# Sequence variants of a minibinder against the Death-on-curing protein

Target, the bacterial Death-on-curing protein: MKEPKWINEKTVLAIHHEQIAIHGRLSGIRDEGLMLSALERPKNLFFYENADILRCAAAYTFGLVRNHAFQDGNKRTGFIVGVAFLLLNGYKFSAAEPDVVLKISSLAAGELTEAELLDWISAHSTLHTKPS

Starting binder, 69 residues: SAETIRMIKIYAFVLPVLATIIVILEILVPNPGLPGPSKETLKEILKEVQDVYKKLFAGYEKAKKEIEQ

The predicted pose of the binder on its target:
């Protein structure tokens, strides 16, 4: 299994900055250690637990939303980082807009588990390379 | 109406998300130093996301006008 293209700290900060510029009220990092932990966990899952692309994407979104590393914009940032990871690694994510809002809000409220998030991501992600 | 207000809230959440994804894709398409999906695949995804953005933005603007009138 080839190594995925990872989302790094600079990319997450750029995504967060864009979200705050458009819609946010408070900018900045609340806890950098929590952000870095959320970025490291998908790598650990891949290397030590044989996680696939979909599981790594779920880990990005779950960690960034639930760790609450930013003052504001954690939901949007966490969702975008997960989608960006999928795009970098050959997947296309597509879900109805109200469903996205509901799922990400439920995740932030502690009402959606990581396994349930993974199931949802998997149901709405397709590999863009020609299937064999 | 209550349905129109709900649609505005959904679009207000989703439109900034799509705008950021478009910027990411615009950076990735011309940057061949990134291993990963082909340039043609990224162009296809970019077009699809742009088309979705246009539809949602038009719906958002229409919904806002209905509330303001």
């Amino acid at each position: 299994m080839k190594e995925p293209k990872w989302i790094n700290e600079k990319t997450v900060l750029a995504i967060h900055h864009e979200q705050i510029a458009i819609h946010g009220r408070l900018s900045g990092i609340r806890d950098e250690g929590l952000m870095l932990s959320a970025l490291e966990r998908p790598k650990n899952l891949f290397f030590y637990e044989n996680a696939d692309i979909l599981r790594c994407a779920a880990a990005y979104t779950f960690g960034l939303v639930r760790n609450h590393a930013f003052q504001d914009g954690n939901k949007r940032t966490g969702f975008i980082v997960g989608v960006a990871f999928l795009l970098l690694n050959g997947y296309k994510f597509s879900a109805a807009e109200p469903d996205v809002v509901l799922k990400i809000s439920s995740l932030a409220a502690g009402e959606l588990t990581e396994a349930e998030l993974l199931d949802w991501i998997s149901a709405h992600s397709t590999l863009h390379t020609k299937p064999s | 109406s209550a349905e129109t207000i709900r649609m505005i809230k959904i679009y207000a959440f989703v439109l900034p998300v799509l705008a950021t994804i478009i910027v990411i894709l615009e950076i990735l398409v011309p940057n061949p130093g990134l291993p990963g999906p082909s340039k043609e695949t990224l162009k296809e995804i970019l077009k699809e996301v742009q088309d979705v953005y246009k539809k949602l933005f038009a719906g958002y603007e229409k919904a806002k006008k209905e509330i303001e009138q």

The binder has two helices joined by a loop. Helix 1 lies along a largely hydrophobic surface that includes target I15, F79, I80, V83, L87 and L88, and extends to target R76, E97 and V101. The loop meets target K5, L88 and G90, while helix 2 reaches target K92, E97 and H128.

All structures and outcomes here are computed, and none has been checked by experiment. Each variant is made from, and compared with, the best design so far, called the parent sequence.

## A12E and V17E

Two helix 1 residues become glutamate: A12, which grazes target R76, and V17, which rests against target R76, F79 and I80. The variant is predicted to bind worse and is set aside. It cannot be placed reliably on the target. Burying a carboxylate against target F79 and I80 is the likely cost, although the two changes are not separated.

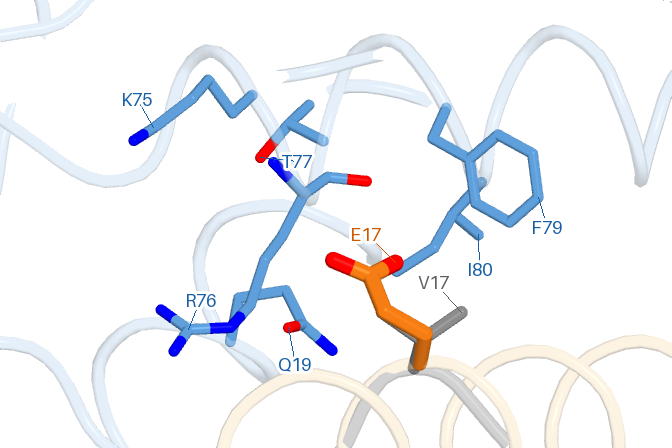
V17E laid onto the parent's pose near target R76, F79 and I80, with the old side chain gray, the new one orange and target residues blue. Dashes in these pictures mark polar contacts in a single prediction; the text follows the consensus of the predictions, so the two can differ.

## E44Y and V52I

In helix 2, E44, at the edge of target H128, becomes tyrosine, and V52, just within reach of target E97, becomes isoleucine. Predicted binding is about the same, so the parent sequence stays. Y44 finds no steady partner and I52 remains marginal, suggesting that the extra bulk buries little surface. Elsewhere, binder P16 gains contact with target H23.

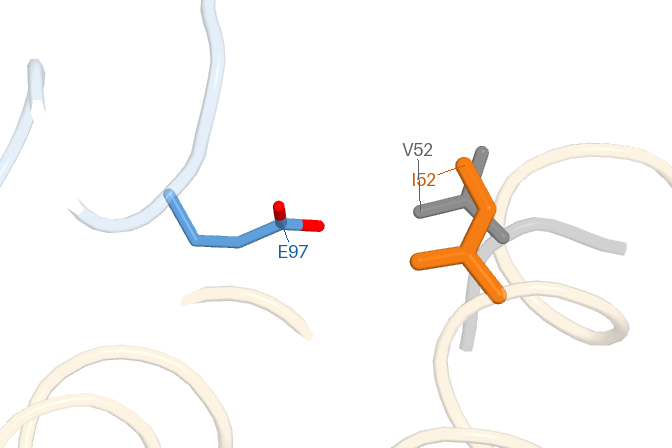
V52I beside target E97.

## V14K, P16W and V52K

Lysines replace binder V14, which lies against target E97, and V52, which grazes it. Tryptophan replaces P16, which contacts target I22 and hydrogen-bonds through its backbone to target Q19. This combination is expected to be a weaker binder and is dropped. No dependable complex emerges. The indole may crowd the site, or the lysines may be costly to bury despite the nearby acid.

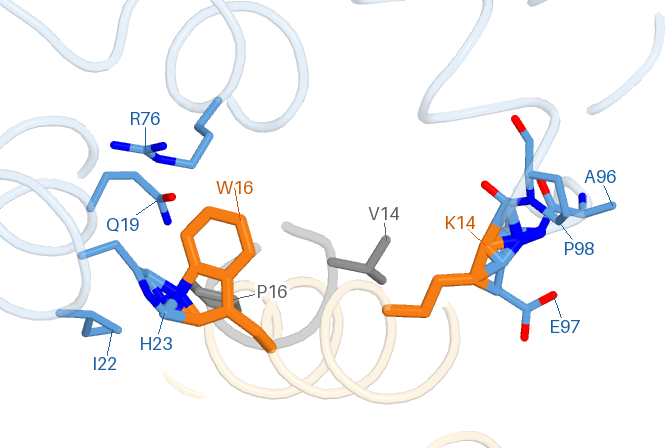
P16W and V14K with target Q19, I22, H23 and E97.

## P35S

Loop residue P35, which leans on target K5 and makes a backbone hydrogen bond to it, becomes serine. The variant is predicted to bind far better and becomes the parent sequence. S35 now sits against target L88 instead of K5, and binder G36 gains a backbone-to-backbone hydrogen bond with that leucine. Removing the proline ring probably frees the loop to adopt a shape that pairs with the target's main chain.

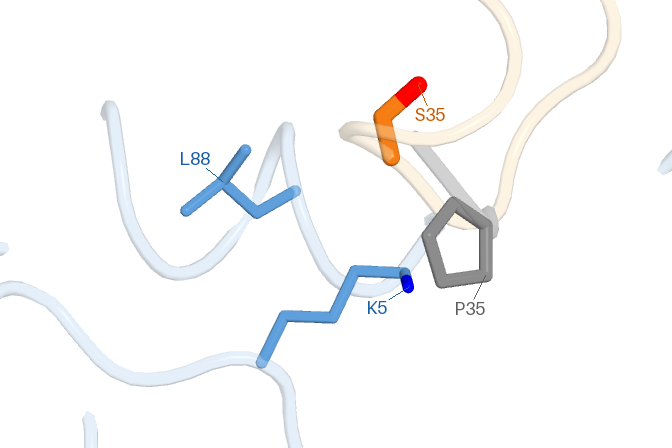
P35S near target K5 and L88, with the old binder laid onto the new pose.

## F13Y

Binder F13 sits among target K75, R76 and V101, with a backbone hydrogen bond to the arginine, and tyrosine adds a hydroxyl to its ring. The result is far inferior by the score, and F13 is retained. With no reliable pose, the cause is uncertain, but the hydroxyl may be forced into a nonpolar recess without a hydrogen-bond partner.

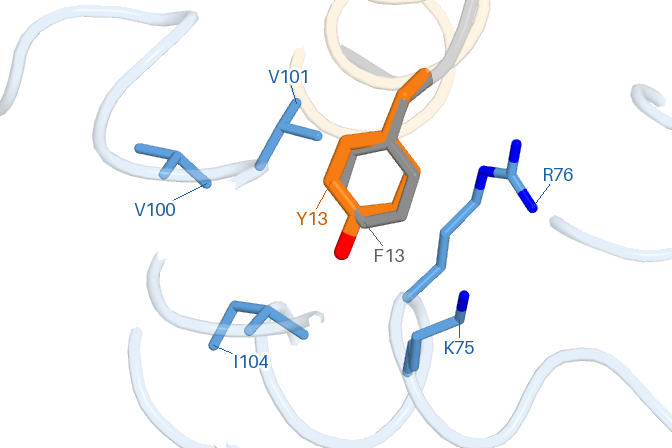
F13Y laid onto the parent's pose among target K75, R76, V100, V101 and I104.

## I45M and E48Y

Methionine replaces binder I45, which contacts target L87 and H128, and tyrosine replaces E48, which forms a salt bridge with target K92. The pair is predicted to bind worse and is not kept. M45 holds the old contacts and adds target K92, while Y48 lies against that lysine and hydrogen-bonds to target S94. The loop also gains backbone bonds to target K5. Losing the salt bridge may outweigh these additions, though methionine's flexibility could contribute.

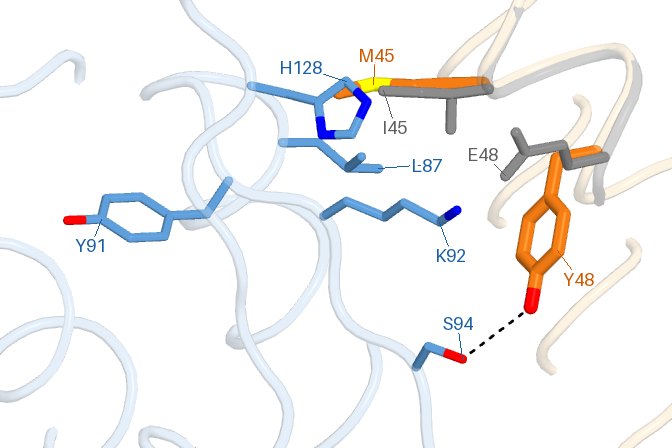
I45M and E48Y with target L87, K92, S94 and H128.

## P37L and V52Q

Loop residue P37, resting on target G90, becomes leucine, and V52, at the fringe of target E97, becomes glutamine. The variant is expected to be a stronger binder, and both changes are carried forward. L37 spans target L87, G90 and H128, Q52 hydrogen-bonds to target E97, and the backbones of binder G33 and S35 bond to target K5. Binder L28 loses target L88, and binder I45 loses target L87 and H128. Either fuller loop packing or the new polar pairing could explain the net gain.

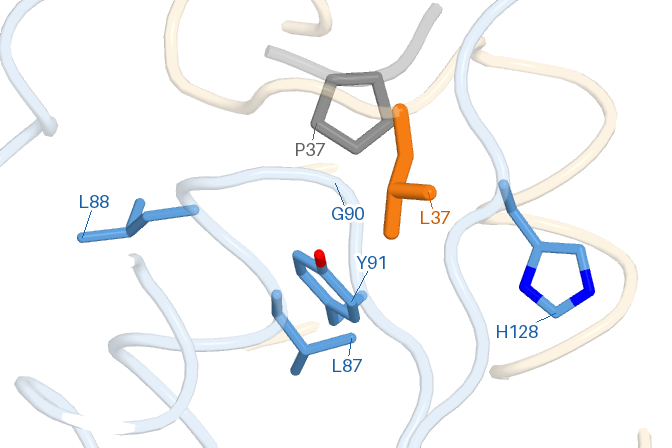
P37L with target L87, G90 and H128.

## F13W and E26K

Tryptophan replaces binder F13 against target K75, R76 and V101, and lysine replaces E26, which has no lasting target contact. The score is essentially unchanged, and the parent sequence stands. W13 reaches further, adding target V100 and I104, but lacks the backbone hydrogen bond to target R76, and these effects may cancel. K26 also stays clear of the target.

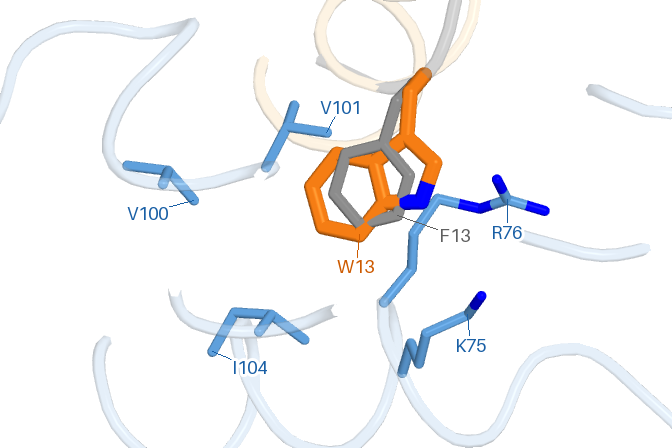
F13W among target K75, R76, V100, V101 and I104.

## V14M

Binder V14, in contact with target E97, becomes methionine. This variant is superior by the score and takes over as the parent sequence. M14 keeps the old contact and extends to target V100 and V101, so a longer, flexible nonpolar chain probably covers surface that valine cannot reach. In the loop, S35 trades its packing against target L88 for a hydrogen bond to the backbone of target L87.

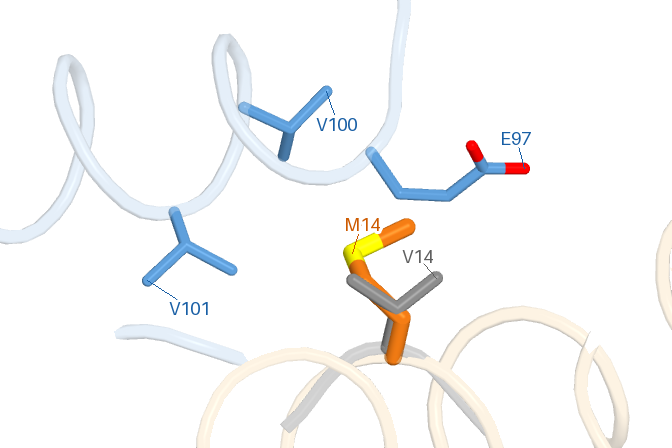
V14M with target E97, V100 and V101.

## V17K, S35L and G36I

Lysine replaces binder V17 against target R76, F79 and I80. Leucine replaces S35, which hydrogen-bonds to target K5 and L87, and isoleucine replaces G36, whose backbone pairs with that of target L88. A far weaker binder is expected, and the changes are discarded. The binding arrangement is left unresolved. As with glutamate, a charge at position 17 probably suits the hydrophobic surface poorly, and lysine also faces target R76. The loop changes may add to the loss.

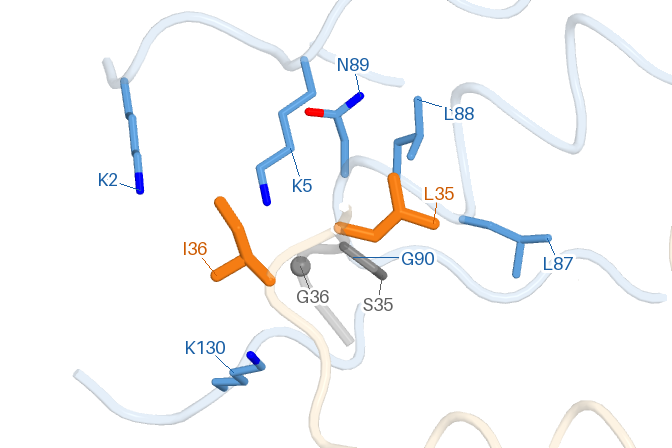
G36I and S35L laid onto the parent's pose near target K5, L87, L88 and N89.

## F13W, V23K and G36L

Binder F13, against target K75, R76 and V101, again becomes tryptophan. V23, without a steady contact, becomes lysine, and G36, backbone-paired with target L88, becomes leucine. The variant is predicted to bind better, and all three changes enter the parent sequence.

W13 makes the same exchange of contacts as before, and K23 forms a salt bridge with target E18. L36 keeps its backbone bond, adds one to target K130, and lies against target K5 and N89. Binder I21, S35 and I45 regain target V83, L88 and L87, respectively. Since F13W is neutral alongside E26K, the other two changes are likelier contributors, but neither is isolated.

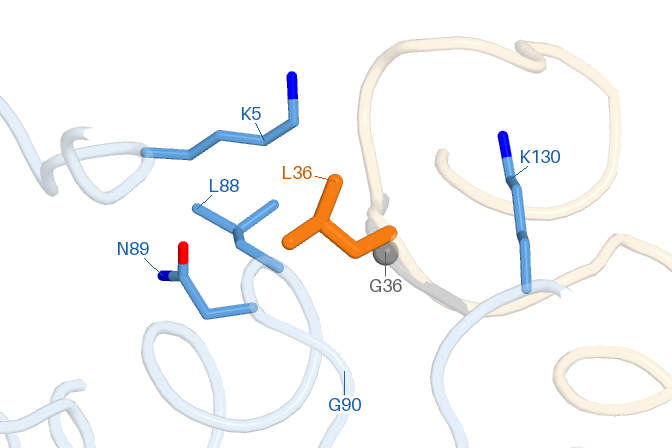
G36L with target K5, L88, N89 and K130.

## L56N

In helix 2, L56 rests against target E97 and is changed to asparagine. The two sequences are level by the score, so leucine stays. N56 keeps the contact and adds a hydrogen bond to the same glutamate, which may do little more than replace bonds to water.

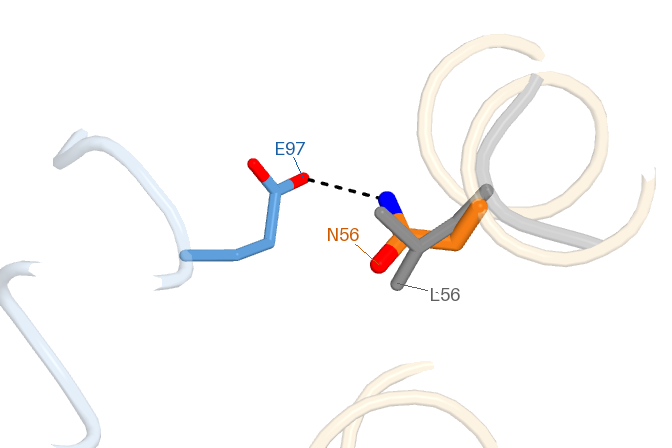
L56N beside target E97.

## M14K

Lysine replaces binder M14, which covers target E97, V100 and V101. Worse binding is predicted, and methionine is kept. K14 still touches target E97 and V100, but loses V101 and forms no salt bridge with the acid. This position appears to benefit more from nonpolar coverage than from a complementary charge.

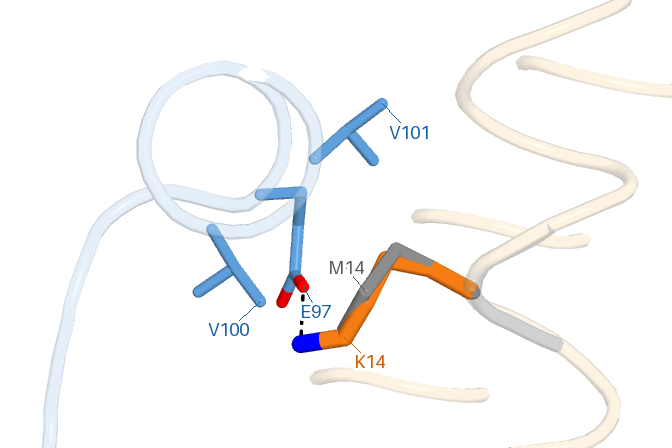
M14K with target E97, V100 and V101.

## L36P

Proline replaces binder L36, which contacts target K5 and N89 and pairs with the backbones of target L88 and K130. The variant is expected to bind about as well and is not adopted. P36 lies against target N89, G90 and T129 without those backbone bonds. Binder S35 loses its bond to target K130, while binder L34 gains one to target K5. The new contacts and a stiffer loop may offset the losses.

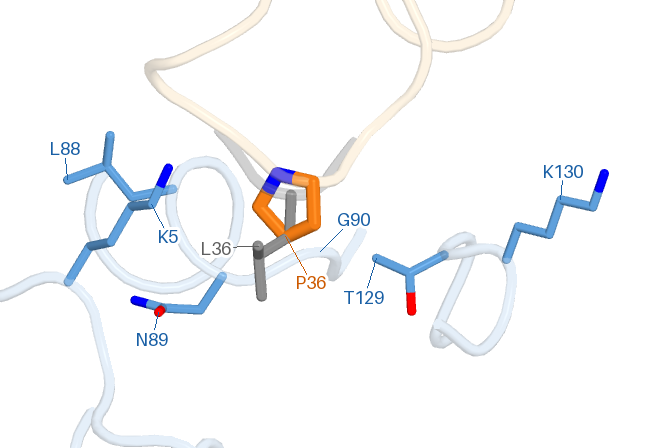
L36P with target K5, N89, G90 and T129.

## L28N

Near the end of helix 1, L28 lies against target L88 and becomes asparagine. The change is inferior by the score and is left out. N28 scarcely reaches that leucine, and binder S35 and L36 lose their backbone bonds to target K130. The shorter, polar side chain probably gives up a hydrophobic contact that helps seat the helix end.

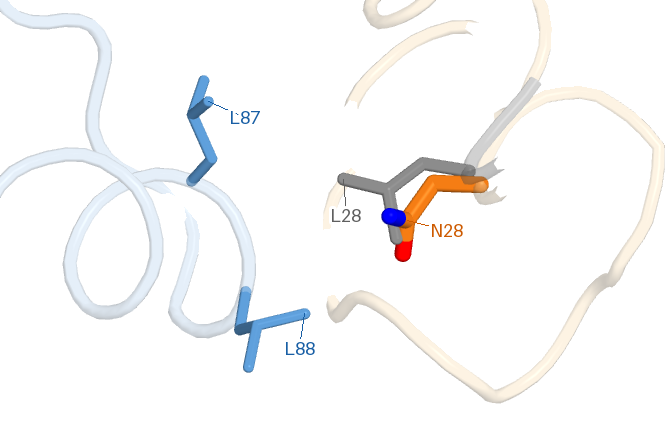
L28N near target L87 and L88.

## I10V and S38N

Binder I10, against target E97 and P98, is shortened to valine, and S38, which brushes target K130, becomes asparagine. Predicted binding hardly moves, leaving the parent sequence in place. Both new residues keep the old contacts, although binder S35 and L36 again lose their bonds to target K130. Those bonds therefore seem to matter little, which points to lost packing as the cost of L28N.

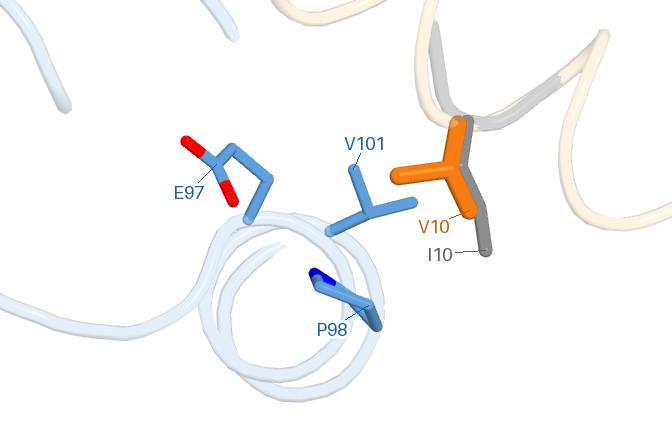
I10V with target E97, P98 and V101.

## L36V

Valine replaces binder L36, which lies against target K5 and N89 and is backbone-bonded to target L88 and K130. By the score the variant is comparable, and L36 remains. V36 preserves these contacts except the bond to target K130, which binder S35 also loses. A smaller branched side chain seems sufficient here.

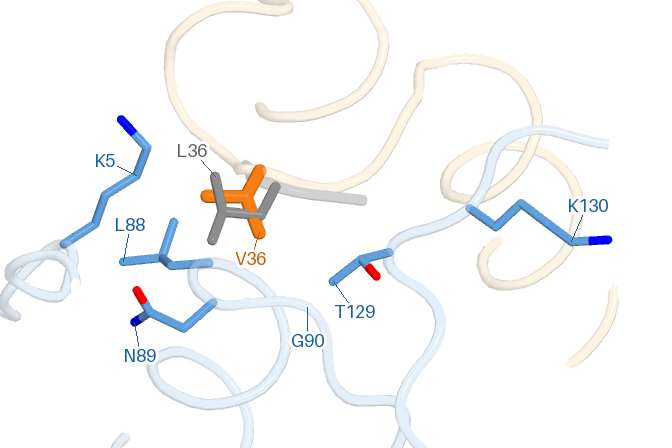
L36V with target K5, L88, N89 and K130.

## Q52R

Binder Q52, which touches and hydrogen-bonds to target E97, becomes arginine. The variant is expected to be neither a stronger nor a weaker binder, so glutamine is retained. R52 forms a salt bridge with target E97 and a hydrogen bond to the backbone of target A95, while binder S35 loses its bond to target K130. The cost of ordering and desolvating arginine may cancel the benefit of its charge.

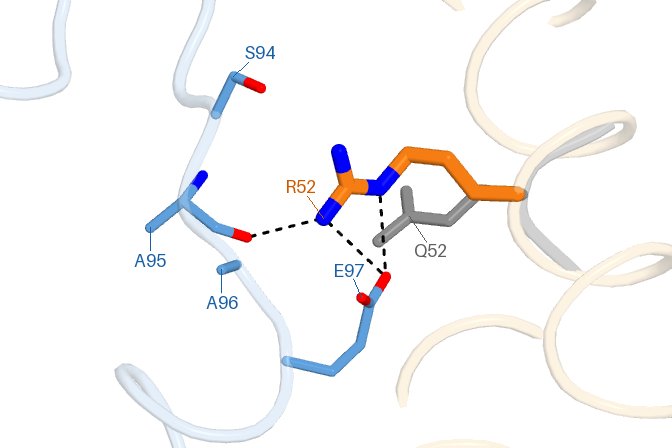
Q52R with target A95 and E97.

## L34Y

Loop residue L34, which only skims target K5 and L88, becomes tyrosine. No appreciable change in binding is predicted, and the parent sequence is kept. Y34 is equally peripheral, and binder L36 loses its backbone bond to target K130. The side chain is probably too far from the target to matter much.

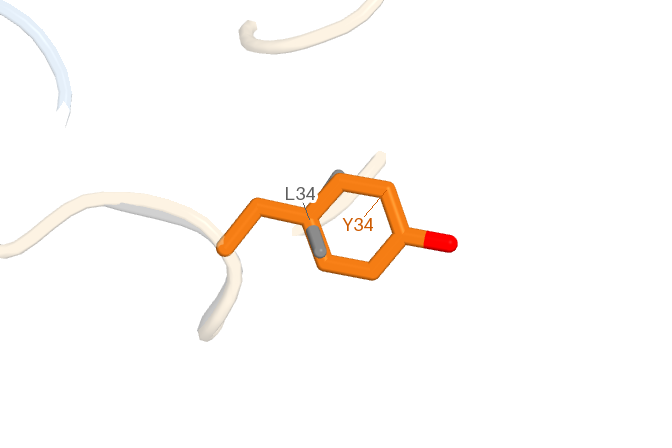
L34Y, with no target residue close enough to be drawn.

## The final design and what the target favors

The best design overall: SAETIRMIKIYAWMLPVLATIIKILEILVPNPGLSLLSKETLKEILKEVQDQYKKLFAGYEKAKKEIEQ

It carries F13W, V14M, V23K, P35S, G36L, P37L and V52Q. It is predicted to bind far better than the starting sequence, and its interface is modelled with confidence.

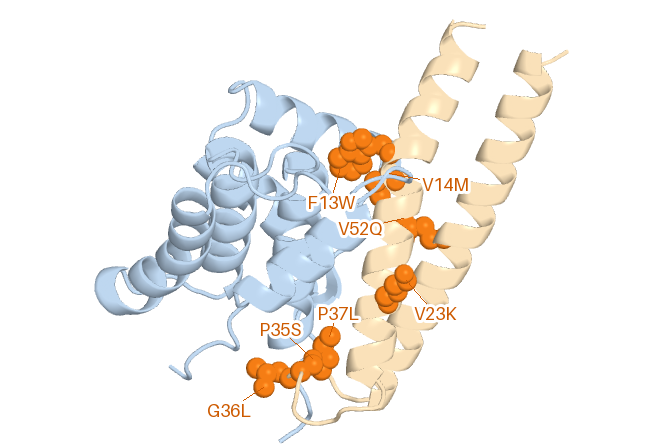
The final complex, with the target pale blue, the binder pale orange and side chains that differ from the start as orange spheres.

The predictions favor a mostly nonpolar face on helix 1. Binder position 13 takes phenylalanine or tryptophan against target K75, R76 and V101, but not tyrosine. Position 14 prefers methionine, reaching target V100 and V101, to valine or lysine. Valine at 17 covers target F79 and I80, and both variants with a charge there fare worse, though each carries other changes. Leucine at 28 suits target L88 better than asparagine does.

In the loop, the predictions strongly favor serine over proline at 35, probably because it lets position 36 pair with the backbone of target L88. Position 36 itself accepts leucine, valine or even proline, which finds other contacts. Leucine at 37, introduced together with glutamine at 52, fills the space by target L87, G90 and H128.

Around this core, the favored design pairs binder K23 with target E18, binder E48 with target K92, and binder Q52 with target E97, although the separate worth of each pairing is unresolved. Further polar bonds at 52 or 56, and aromatic rings at peripheral positions 34 or 44, bring no predicted gain. Overall, the predictions favor covering the hydrophobic surface, keeping charges and hydroxyls out of its nonpolar recesses, and matching the target's charges at the rim.